The binder covers a mixed stretch of the target, made of helix faces and the loops that join them. Much of it is greasy or aromatic, with histidines, a few acidic side chains and some backbone that can still hydrogen-bond. The target is an ankyrin repeat domain-containing protein from the Bacteroidota/Chlorobiota group, and ankyrin repeats are well known as surfaces for gripping other proteins. Every structure and every effect on binding described here was computed, and nothing was measured in a lab.

Target sequence: MKFKFALHLLLVFTLFLFDHGFTQDNINNDSLVESFVNDNNTNKIDSLIRVNGINKTYFNNSHTLLTLAISNSNLNLVKYLVEKVANVNIVLNTFTPLIQCAIYDKNTIAEYLLTHGAIVDGYNIHLWLWKSPLCKTSRNYSD

Starting binder, a 72-residue minibinder: MSEFRRELENLAFEIYGVLSQQLESGDGSPEHLERLEEDFEEFIEIFQKANRTGDEEYLERLAELLERIKRR

Predicted structure:
């Protein structure tokens, strides 16, 4: 059964896009973008980067290609996008890629982002509150 | 994106937003910080179970958490 209702909401959303001139290969169609990430379709991902820019937002400003790759647990695609200078510190609905990694339990991806320019300000607040007991011993973990 | 995942993400955005606001606006007392840490830990734990299992029970637990932290 293909009732991924996110796909059905995107079908309703494509009727909206149809009114806005959906006559080309619509690489802004969010369900197609997600499928390219899920299928690891590097050629289509490269086309999206060239047409829309690597930091284009999808799904109502909640995702980029980088955050979709994180959601898909795809470390190799994360590395590919970071090598193409994806914004590792982008803020979407108060989340950064590091906050997303912490919430989705993607520790390996978080380690990669930390070694490739991710800023810890929002992540430090989460690490401070999430990984350490309240009180004096929390500083020993971050040192 | 499925309806379940969309609801889960919306709850996560709301809970994280409330907790972050409480952290920024709070008095910084040890009791306040301890409660925030417990709430963040509860949020993360329930969210990760929801994301892993897809069980709607965890959406209810997140909604209850959201209501509880809003009352503080």

In the starting model, two binder helices do nearly all the work. On helix 1, E9 hydrogen-bonds to the target's H63 and Y104, F13 sits against S62, N93 and F95, Y16 covers T94, F95 and I99 while hydrogen-bonding to H126, and L23 touches I125. On helix 2, F43, I44 and F47 gather around the target's I103, F47 and N51 meet Y104, and F40 reaches L129. The Q48 side chain hydrogen-bonds to the backbone of A102 and I103 and lies against D105. Ahead of helix 1, M1 rests on F59 and its backbone hydrogen-bonds to E34.

Each variant below is compared with the best design so far, and carries two substitutions.

### Variant 1: R5L/N51L

This variant put leucine at R5 on helix 1 and at N51 on helix 2. Predicted affinity fell sharply, so the starting design stayed in place. Before the change, N51 packed against the target's Y104 and R5 only grazed it. The model found no reliable placement for the variant, so there are no new contacts to compare. One possible reason is that two polar side chains near a tyrosine were swapped for purely greasy ones, but the pair cannot be separated.

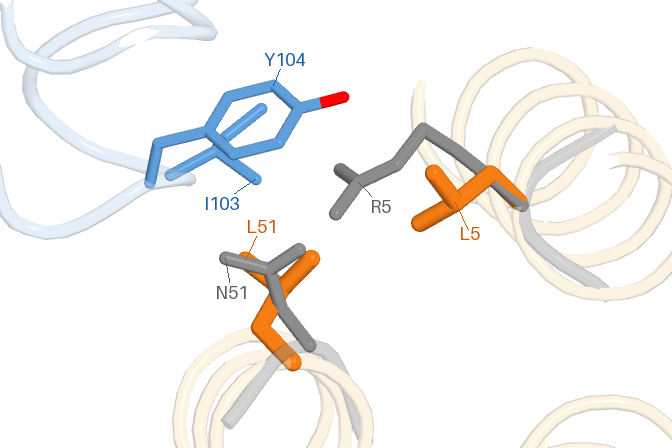
R5L/N51L laid onto the earlier design's pose, near the target's I103 and Y104, with old side chains in gray, new ones in orange and target residues in blue. The close-ups each come from a single predicted structure, whose polar contacts are dashed; only those that persist from model to model count as bonds in the text.

### Variant 2: E9Y/F13G

Here both substitutions fell on helix 1: tyrosine for E9 and glycine for F13. The variant strongly underperformed in silico and was dropped. E9 had been hydrogen-bonding to the target's H63 and Y104, and F13 had been filling the space by S62, N93 and F95. No dependable pose came out for the new pair. Glycine has no side chain, so F13G probably gave up that aromatic contact altogether; what E9Y did by itself is unknown.

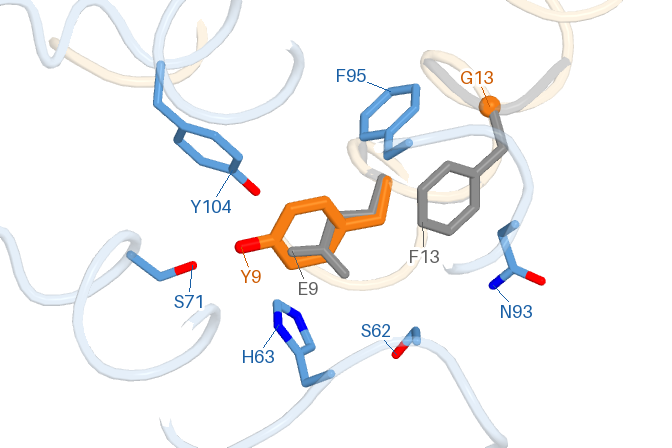
E9Y/F13G laid onto the earlier design's pose, with the target's S62, H63, S71, N93, F95 and Y104.

### Variant 3: F13L/Y16F

These were milder swaps on helix 1, leucine for F13 and phenylalanine for Y16. Even so, the pair was expected to reduce affinity by a large margin, and the best design so far did not change. F13 had touched S62, N93 and F95 on the target; Y16 had covered T94, F95 and I99 and hydrogen-bonded to H126. The model gave no trustworthy new contacts. Phenylalanine lacks tyrosine's hydroxyl, so the bond to H126 could not have survived, which may be part of the loss.

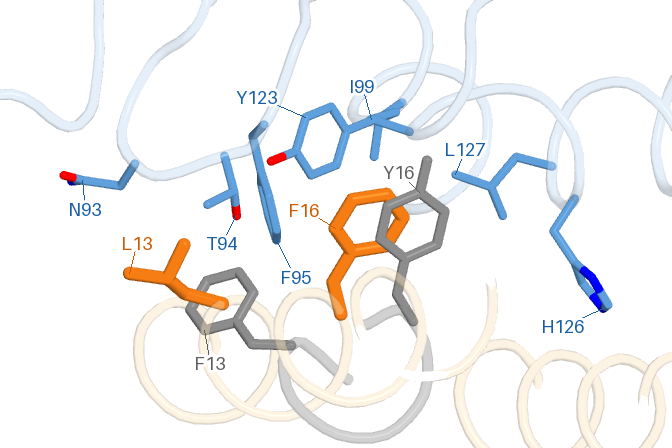
F13L/Y16F beside the target's N93, T94, F95, I99, Y123, H126 and L127.

### Variant 4: E41R/Q48R

Two arginines went onto helix 2, replacing E41 and Q48. Predicted affinity rose, and this variant became the best design so far. Q48 already hydrogen-bonded to the backbone of the target's A102 and I103 and lay against D105. R48 kept all of that and added a salt bridge with D105, a natural match of opposite charges and the likeliest source of the gain. R41 did little more than brush P133, where E41 had no steady contact. The pose shifted somewhat, and F40 let go of L129.

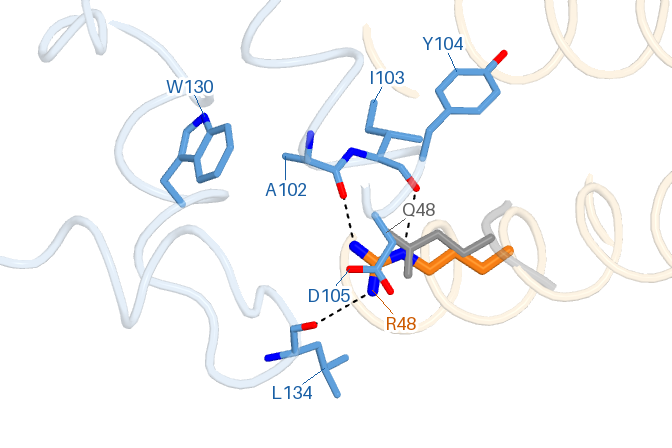
Q48R on helix 2, with the target's A102, I103, Y104, D105, W130 and L134.

### Variant 5: E9Y/Y16D

Helix 1 was changed again, with tyrosine at E9 and aspartate at Y16. The predicted drop in affinity was large, and the two-arginine design was kept. E9 still held H63 and Y104 on the target, while Y16 lay against T94, F95, I99 and now I125. The variant could not be placed with any confidence. Aspartate is small and charged, so it was probably a poor substitute for an aromatic ring among F95, I99 and I125.

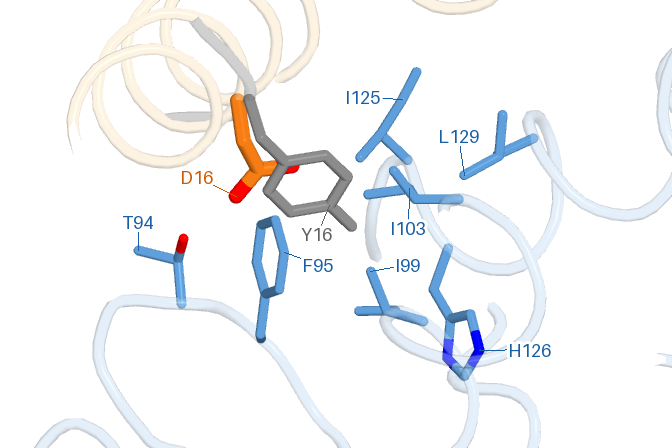
Y16D laid onto the earlier design's pose, with the target's T94, F95, I99, I103, I125, H126 and L129.

### Variant 6: L33F/E37L

On helix 2, phenylalanine replaced L33 and leucine replaced E37. This variant fell far behind the best design so far in the predictions and was not carried forward. Both positions faced the target's W128: E37 packed against it, while L33 made only a glancing contact. No firm pose emerged for the variant. More greasy surface beside a tryptophan might have looked helpful, and the old contacts do not explain why it was not.

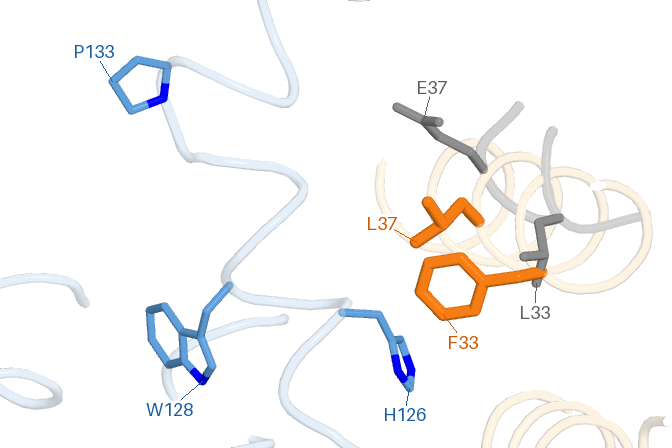
L33F/E37L near the target's H126, W128 and P133.

### Variant 7: S20R/N51Y

Arginine took the place of S20 on helix 1, and tyrosine that of N51 on helix 2. The variant outperformed the best design so far in silico and replaced it. S20 had touched only I125 on the target; R20 kept that contact and added Y123. Y51 stayed against Y104, as N51 had been, and its side chain gained a hydrogen bond to the backbone of S71. E24 also came to rest on Y123. Longer side chains with more reach probably account for the gain, though the two were not tested apart.

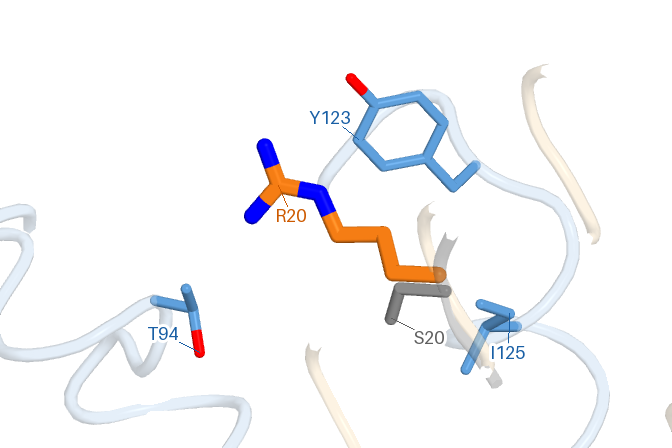
S20R on helix 1, with the target's T94, Y123 and I125.

### Variant 8: R20M/E37D

Methionine was tried at R20 on helix 1 and aspartate at E37 on helix 2. Predicted affinity fell, and the design carrying R20 and Y51 remained the best so far. R20 had packed on the target's Y123 and I125, whereas M20 met L127 instead. E37 had packed on W128, but the shorter D37 only skimmed W130. The pose moved, and L36 and F40 both lost W128, with F40 losing I125 as well. Those losses fit the result, but they cannot be pinned on either substitution.

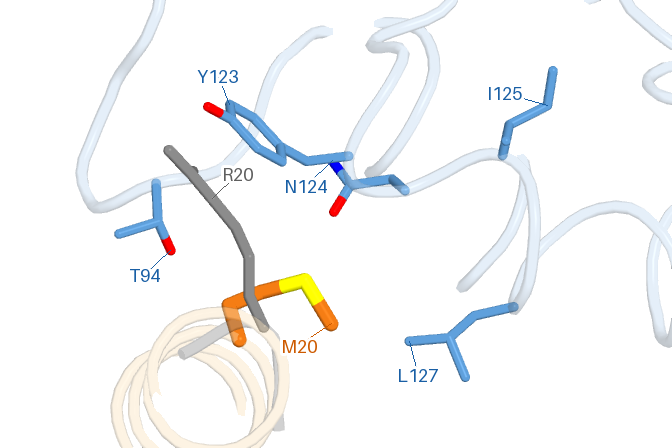
R20M on helix 1, with the target's T94, Y123, N124, I125 and L127.

### Variant 9: E24Q/F40N

Glutamine replaced E24 on helix 1, and asparagine replaced F40 on helix 2. The pair was expected to reduce affinity and was set aside. Q24 stayed on the target's Y123 just as E24 had. F40 had packed on I125 and W128; N40 kept W128, picked up L127 and formed a side-chain hydrogen bond to the L127 backbone. Around it, L36 and E37 lost W128 and I44 lost L129. A small polar residue probably fills this greasy area less well than phenylalanine.

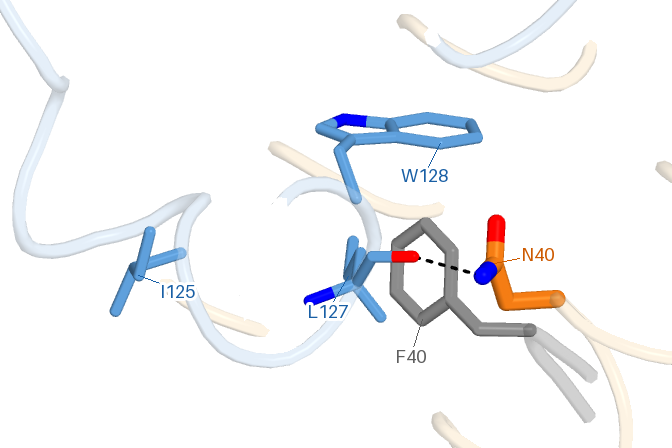
F40N on helix 2, with the target's I125, L127 and W128.

### Variant 10: E37P/F43Y

Helix 2 received a proline at E37 and a tyrosine at F43. In silico this variant did far worse than the best design so far, which stayed unchanged. E37 had been against the target's W128 and F43 against I103, and the model offered no reliable picture of either contact afterward. Proline generally disrupts a helix when placed within one, so E37P may have disturbed the whole segment. That leaves F43Y without a fair test.

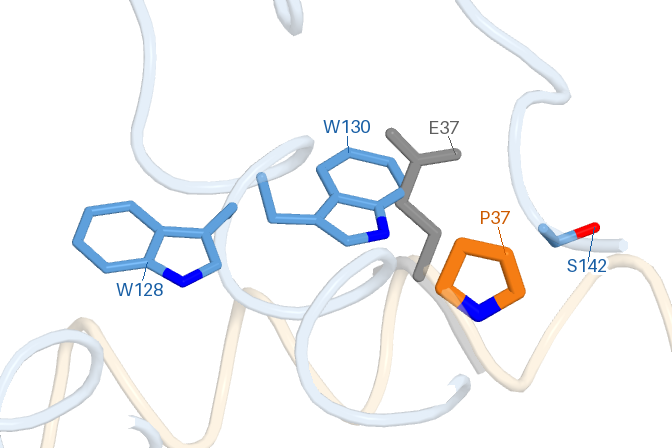
E37P on helix 2, with the target's W128, W130 and S142.

### Variant 11: R20I/E37A

This time isoleucine replaced R20 on helix 1 and alanine replaced E37 on helix 2. The model predicted a large loss of affinity, so neither was kept. R20 had packed on the target's Y123 and I125, and E37 on W128. The variant's pose was too uncertain to read. Both new side chains are shorter and uncharged, so lost reach is a reasonable guess at the cause.

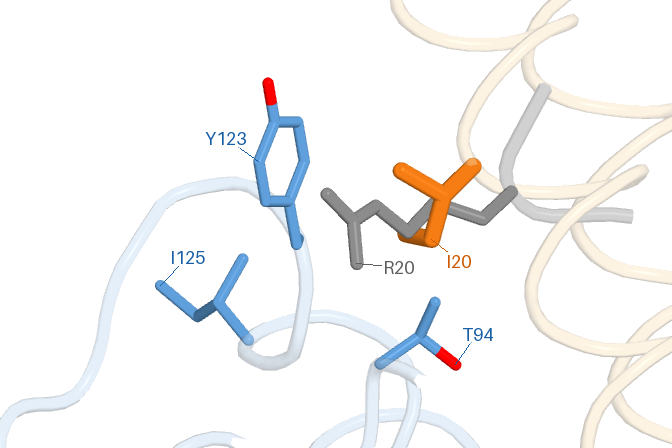
R20I on helix 1, with the target's T94, Y123 and I125.

### Variant 12: R6V/Y16W

Two more helix 1 positions changed, R6 to valine and Y16 to tryptophan. Predicted affinity dropped steeply, and the best design so far held its place. V6 lost the contact R6 had made with the target's F59. W16, by contrast, looked good on paper: it kept T94, F95 and I99, added I125, and its side chain hydrogen-bonded to the T94 backbone. The contacts do not explain so large a fall, a reminder that a longer contact list does not guarantee a better prediction.

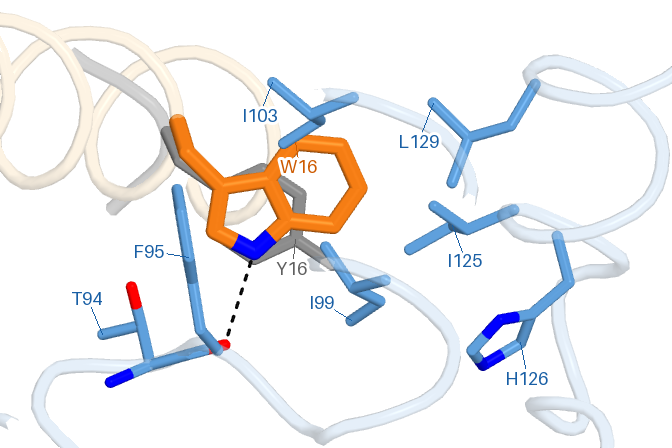
Y16W on helix 1, with the target's T94, F95, I99, I103, I125, H126 and L129.

### Variant 13: L23Y/I44V

Tyrosine replaced L23 on helix 1, and valine replaced I44 on helix 2. This variant was predicted to bind better and became the best design so far. L23 had touched the target's Y123, N124 and I125; Y23 settled on G122 and Y123. V44 kept I103 but gave up L129. The pose shifted: F13 gained a backbone hydrogen bond to T94, Y16 reached Y123 and L33 reached H126, while E24 left Y123 and L36 and E37 left W128. The gain may come from this resettling as much as from either new side chain.

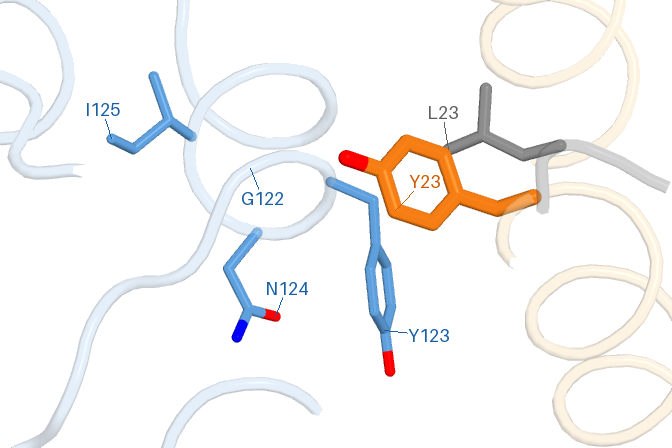
L23Y on helix 1, with the target's G122, Y123, N124 and I125.

### Variant 14: Y23M/E37K

Y23 on helix 1 became methionine, and E37 on helix 2 became lysine. The variant underperformed in silico and was not adopted. Y23 had rested on the target's G122 and Y123, but M23 turned up against W128. E37 had packed on H126, and K37 held nothing steadily. Y16 also lost Y123, L33 lost H126 and F40 lost L127, while Y51 regained its hydrogen bond to the S71 backbone. Losing an aromatic ring beside Y123 may have contributed.

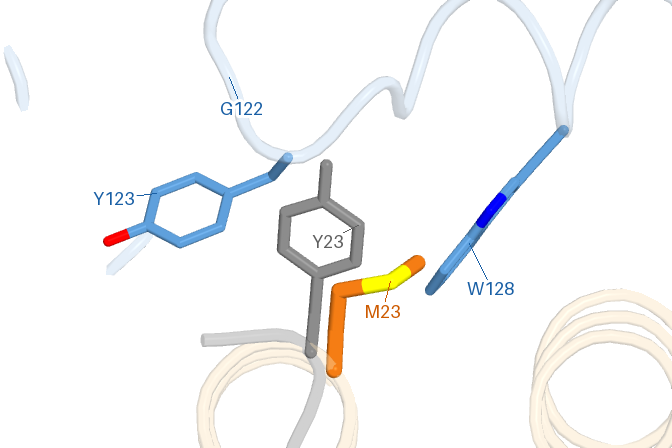
Y23M on helix 1, with the target's G122, Y123 and W128.

### Variant 15: F13K/R20L

On helix 1, lysine replaced F13 and leucine replaced R20. Predicted affinity fell by a wide margin, and the previous best stood. K13 still touched N93 and F95, kept the backbone hydrogen bond to T94, and swapped packing on S62 for a side-chain hydrogen bond to that residue's backbone. L20 stayed on Y123 but lost the salt bridge R20 had made with D121, as an uncharged side chain must. Y16, Y23 and L33 each lost a contact too. The share of each substitution is unknown.

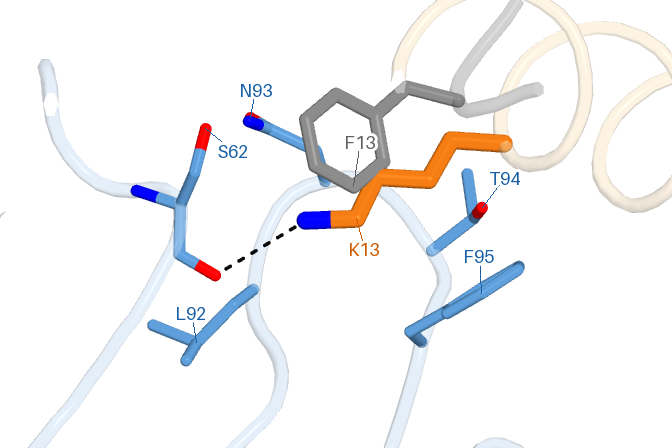
F13K on helix 1, with the target's S62, L92, N93, T94 and F95.

### Variant 16: E9S/F13Y

Serine at E9 and tyrosine at F13 were tried together on helix 1. The computed result was much poorer than the best design so far, which was retained. E9 had been bonded to the target's H63 and Y104, and F13 had packed on S62, N93 and F95. No credible pose was available for the variant. Serine is short and uncharged, so it probably could not replace E9's reach; whether F13Y did harm too is unclear.

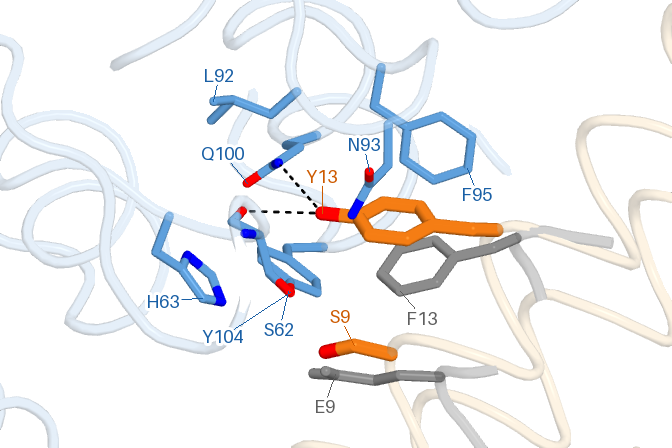
E9S/F13Y on helix 1, with the target's S62, H63, L92, N93, F95, Q100 and Y104.

### Variant 17: Y16F/R48F

Phenylalanine went in twice, at Y16 on helix 1 and at R48 on helix 2. The variant was expected to reduce affinity severely, and it was discarded. Y16 had covered the target's T94, F95, I99 and Y123. R48 had hydrogen-bonded to the backbone of A102 and I103 and formed the salt bridge with D105. The new pose could not be trusted, but phenylalanine can make neither of those polar interactions, which probably hurt.

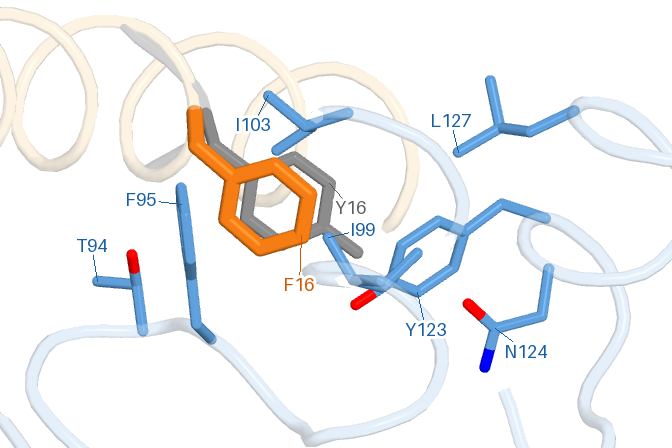
Y16F laid onto the earlier design's pose, with the target's T94, F95, I99, I103, Y123, N124 and L127.

### Variant 18: M1E/F47L

M1, in the loop before helix 1, became glutamate, and F47 on helix 2 became leucine. Predicted affinity went down heavily, leaving the best design so far as it was. M1 had rested on the target's F59 with its backbone bonded to E34, and F47 had packed on I103 and Y104. The variant had no well-defined pose. A glutamate next to the target's own E34 may have added repulsion, but F47L could matter just as much.

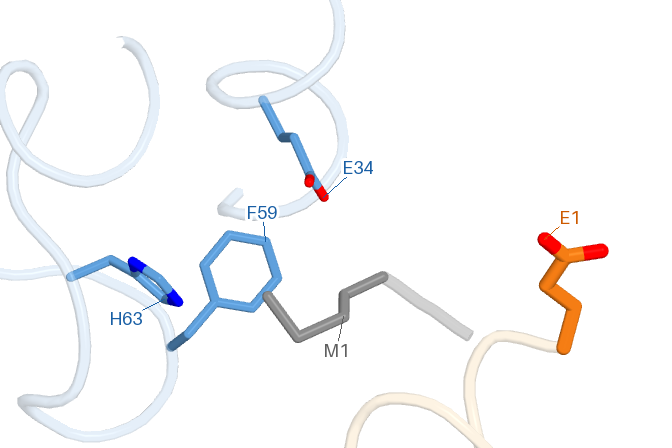
M1E laid onto the earlier design's pose, with the target's E34, F59 and H63.

### Variant 19: R20I/F43I

Isoleucine replaced both R20 on helix 1 and F43 on helix 2. The variant trailed the best design so far by a large predicted margin and was rejected. R20 had paired with the target's D121 and packed on Y123, while F43 had packed on I103. The model did not settle on a dependable arrangement. Isoleucine carries no charge, so the salt bridge to D121 was necessarily lost; the effect of F43I cannot be isolated.

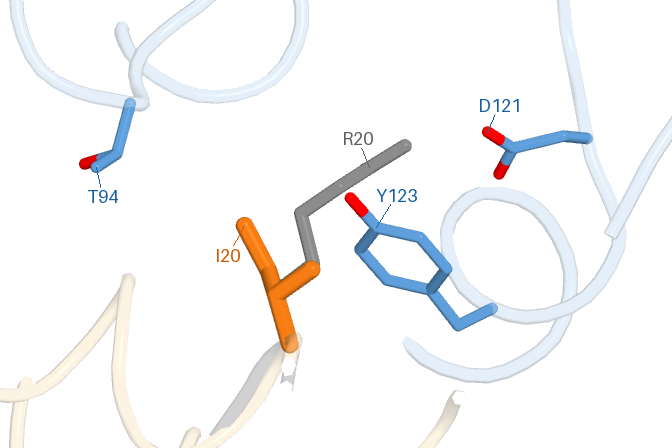
R20I laid onto the earlier design's pose, with the target's T94, D121 and Y123.

### The best design overall

The best design was the one from variant 13, which carries S20R/L23Y/E41R/I44V/Q48R/N51Y relative to the start. It is predicted to bind far better than the starting design, with a confidently modelled interface.

Final binder sequence: MSEFRRELENLAFEIYGVLRQQYESGDGSPEHLERLEEDFREFVEIFRKAYRTGDEEYLERLAELLERIKRR

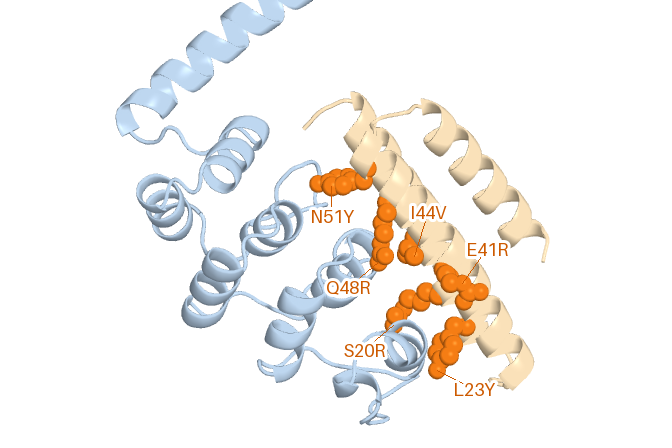
The whole final complex, with the target in pale blue, the binder in pale orange, and the side chains that differ from the start shown as orange spheres.

### What this target wants from a binder

The predictions favor an aromatic core on helix 1. F13 sits by the target's S62, N93 and F95, and Y16 by T94, F95, I99 and Y123. Leucine, glycine, lysine and tyrosine at 13 all came with large predicted losses, as did phenylalanine, aspartate and tryptophan at 16. Each was tested alongside another substitution, so the safest reading is to leave both residues alone. The same goes for E9, which bonds to H63 and Y104; tyrosine and serine there fared no better.

Charge appears to pay where the target is acidic. Arginine at 48 reaches D105 and the backbone of A102 and I103, and arginine at 20 can pair with D121 while lying on Y123. Uncharged replacements at either position always sat in variants that lost ground. Near E34, a negative charge at position 1 looks unwise.

Helix 2 should keep a greasy face toward I103, built from F40, F43, V44 and F47. Valine at 44 was tolerated within a better design, whereas asparagine at 40, tyrosine or isoleucine at 43 and leucine at 47 all appeared in weaker ones. Tyrosine suits positions 23 and 51, near Y123 and Y104, better than the methionine and leucine tried there, though again only in pairs. E37 is best left as it is: leucine, aspartate, proline, alanine and lysine all coincided with predicted losses, and proline is a risk inside any helix.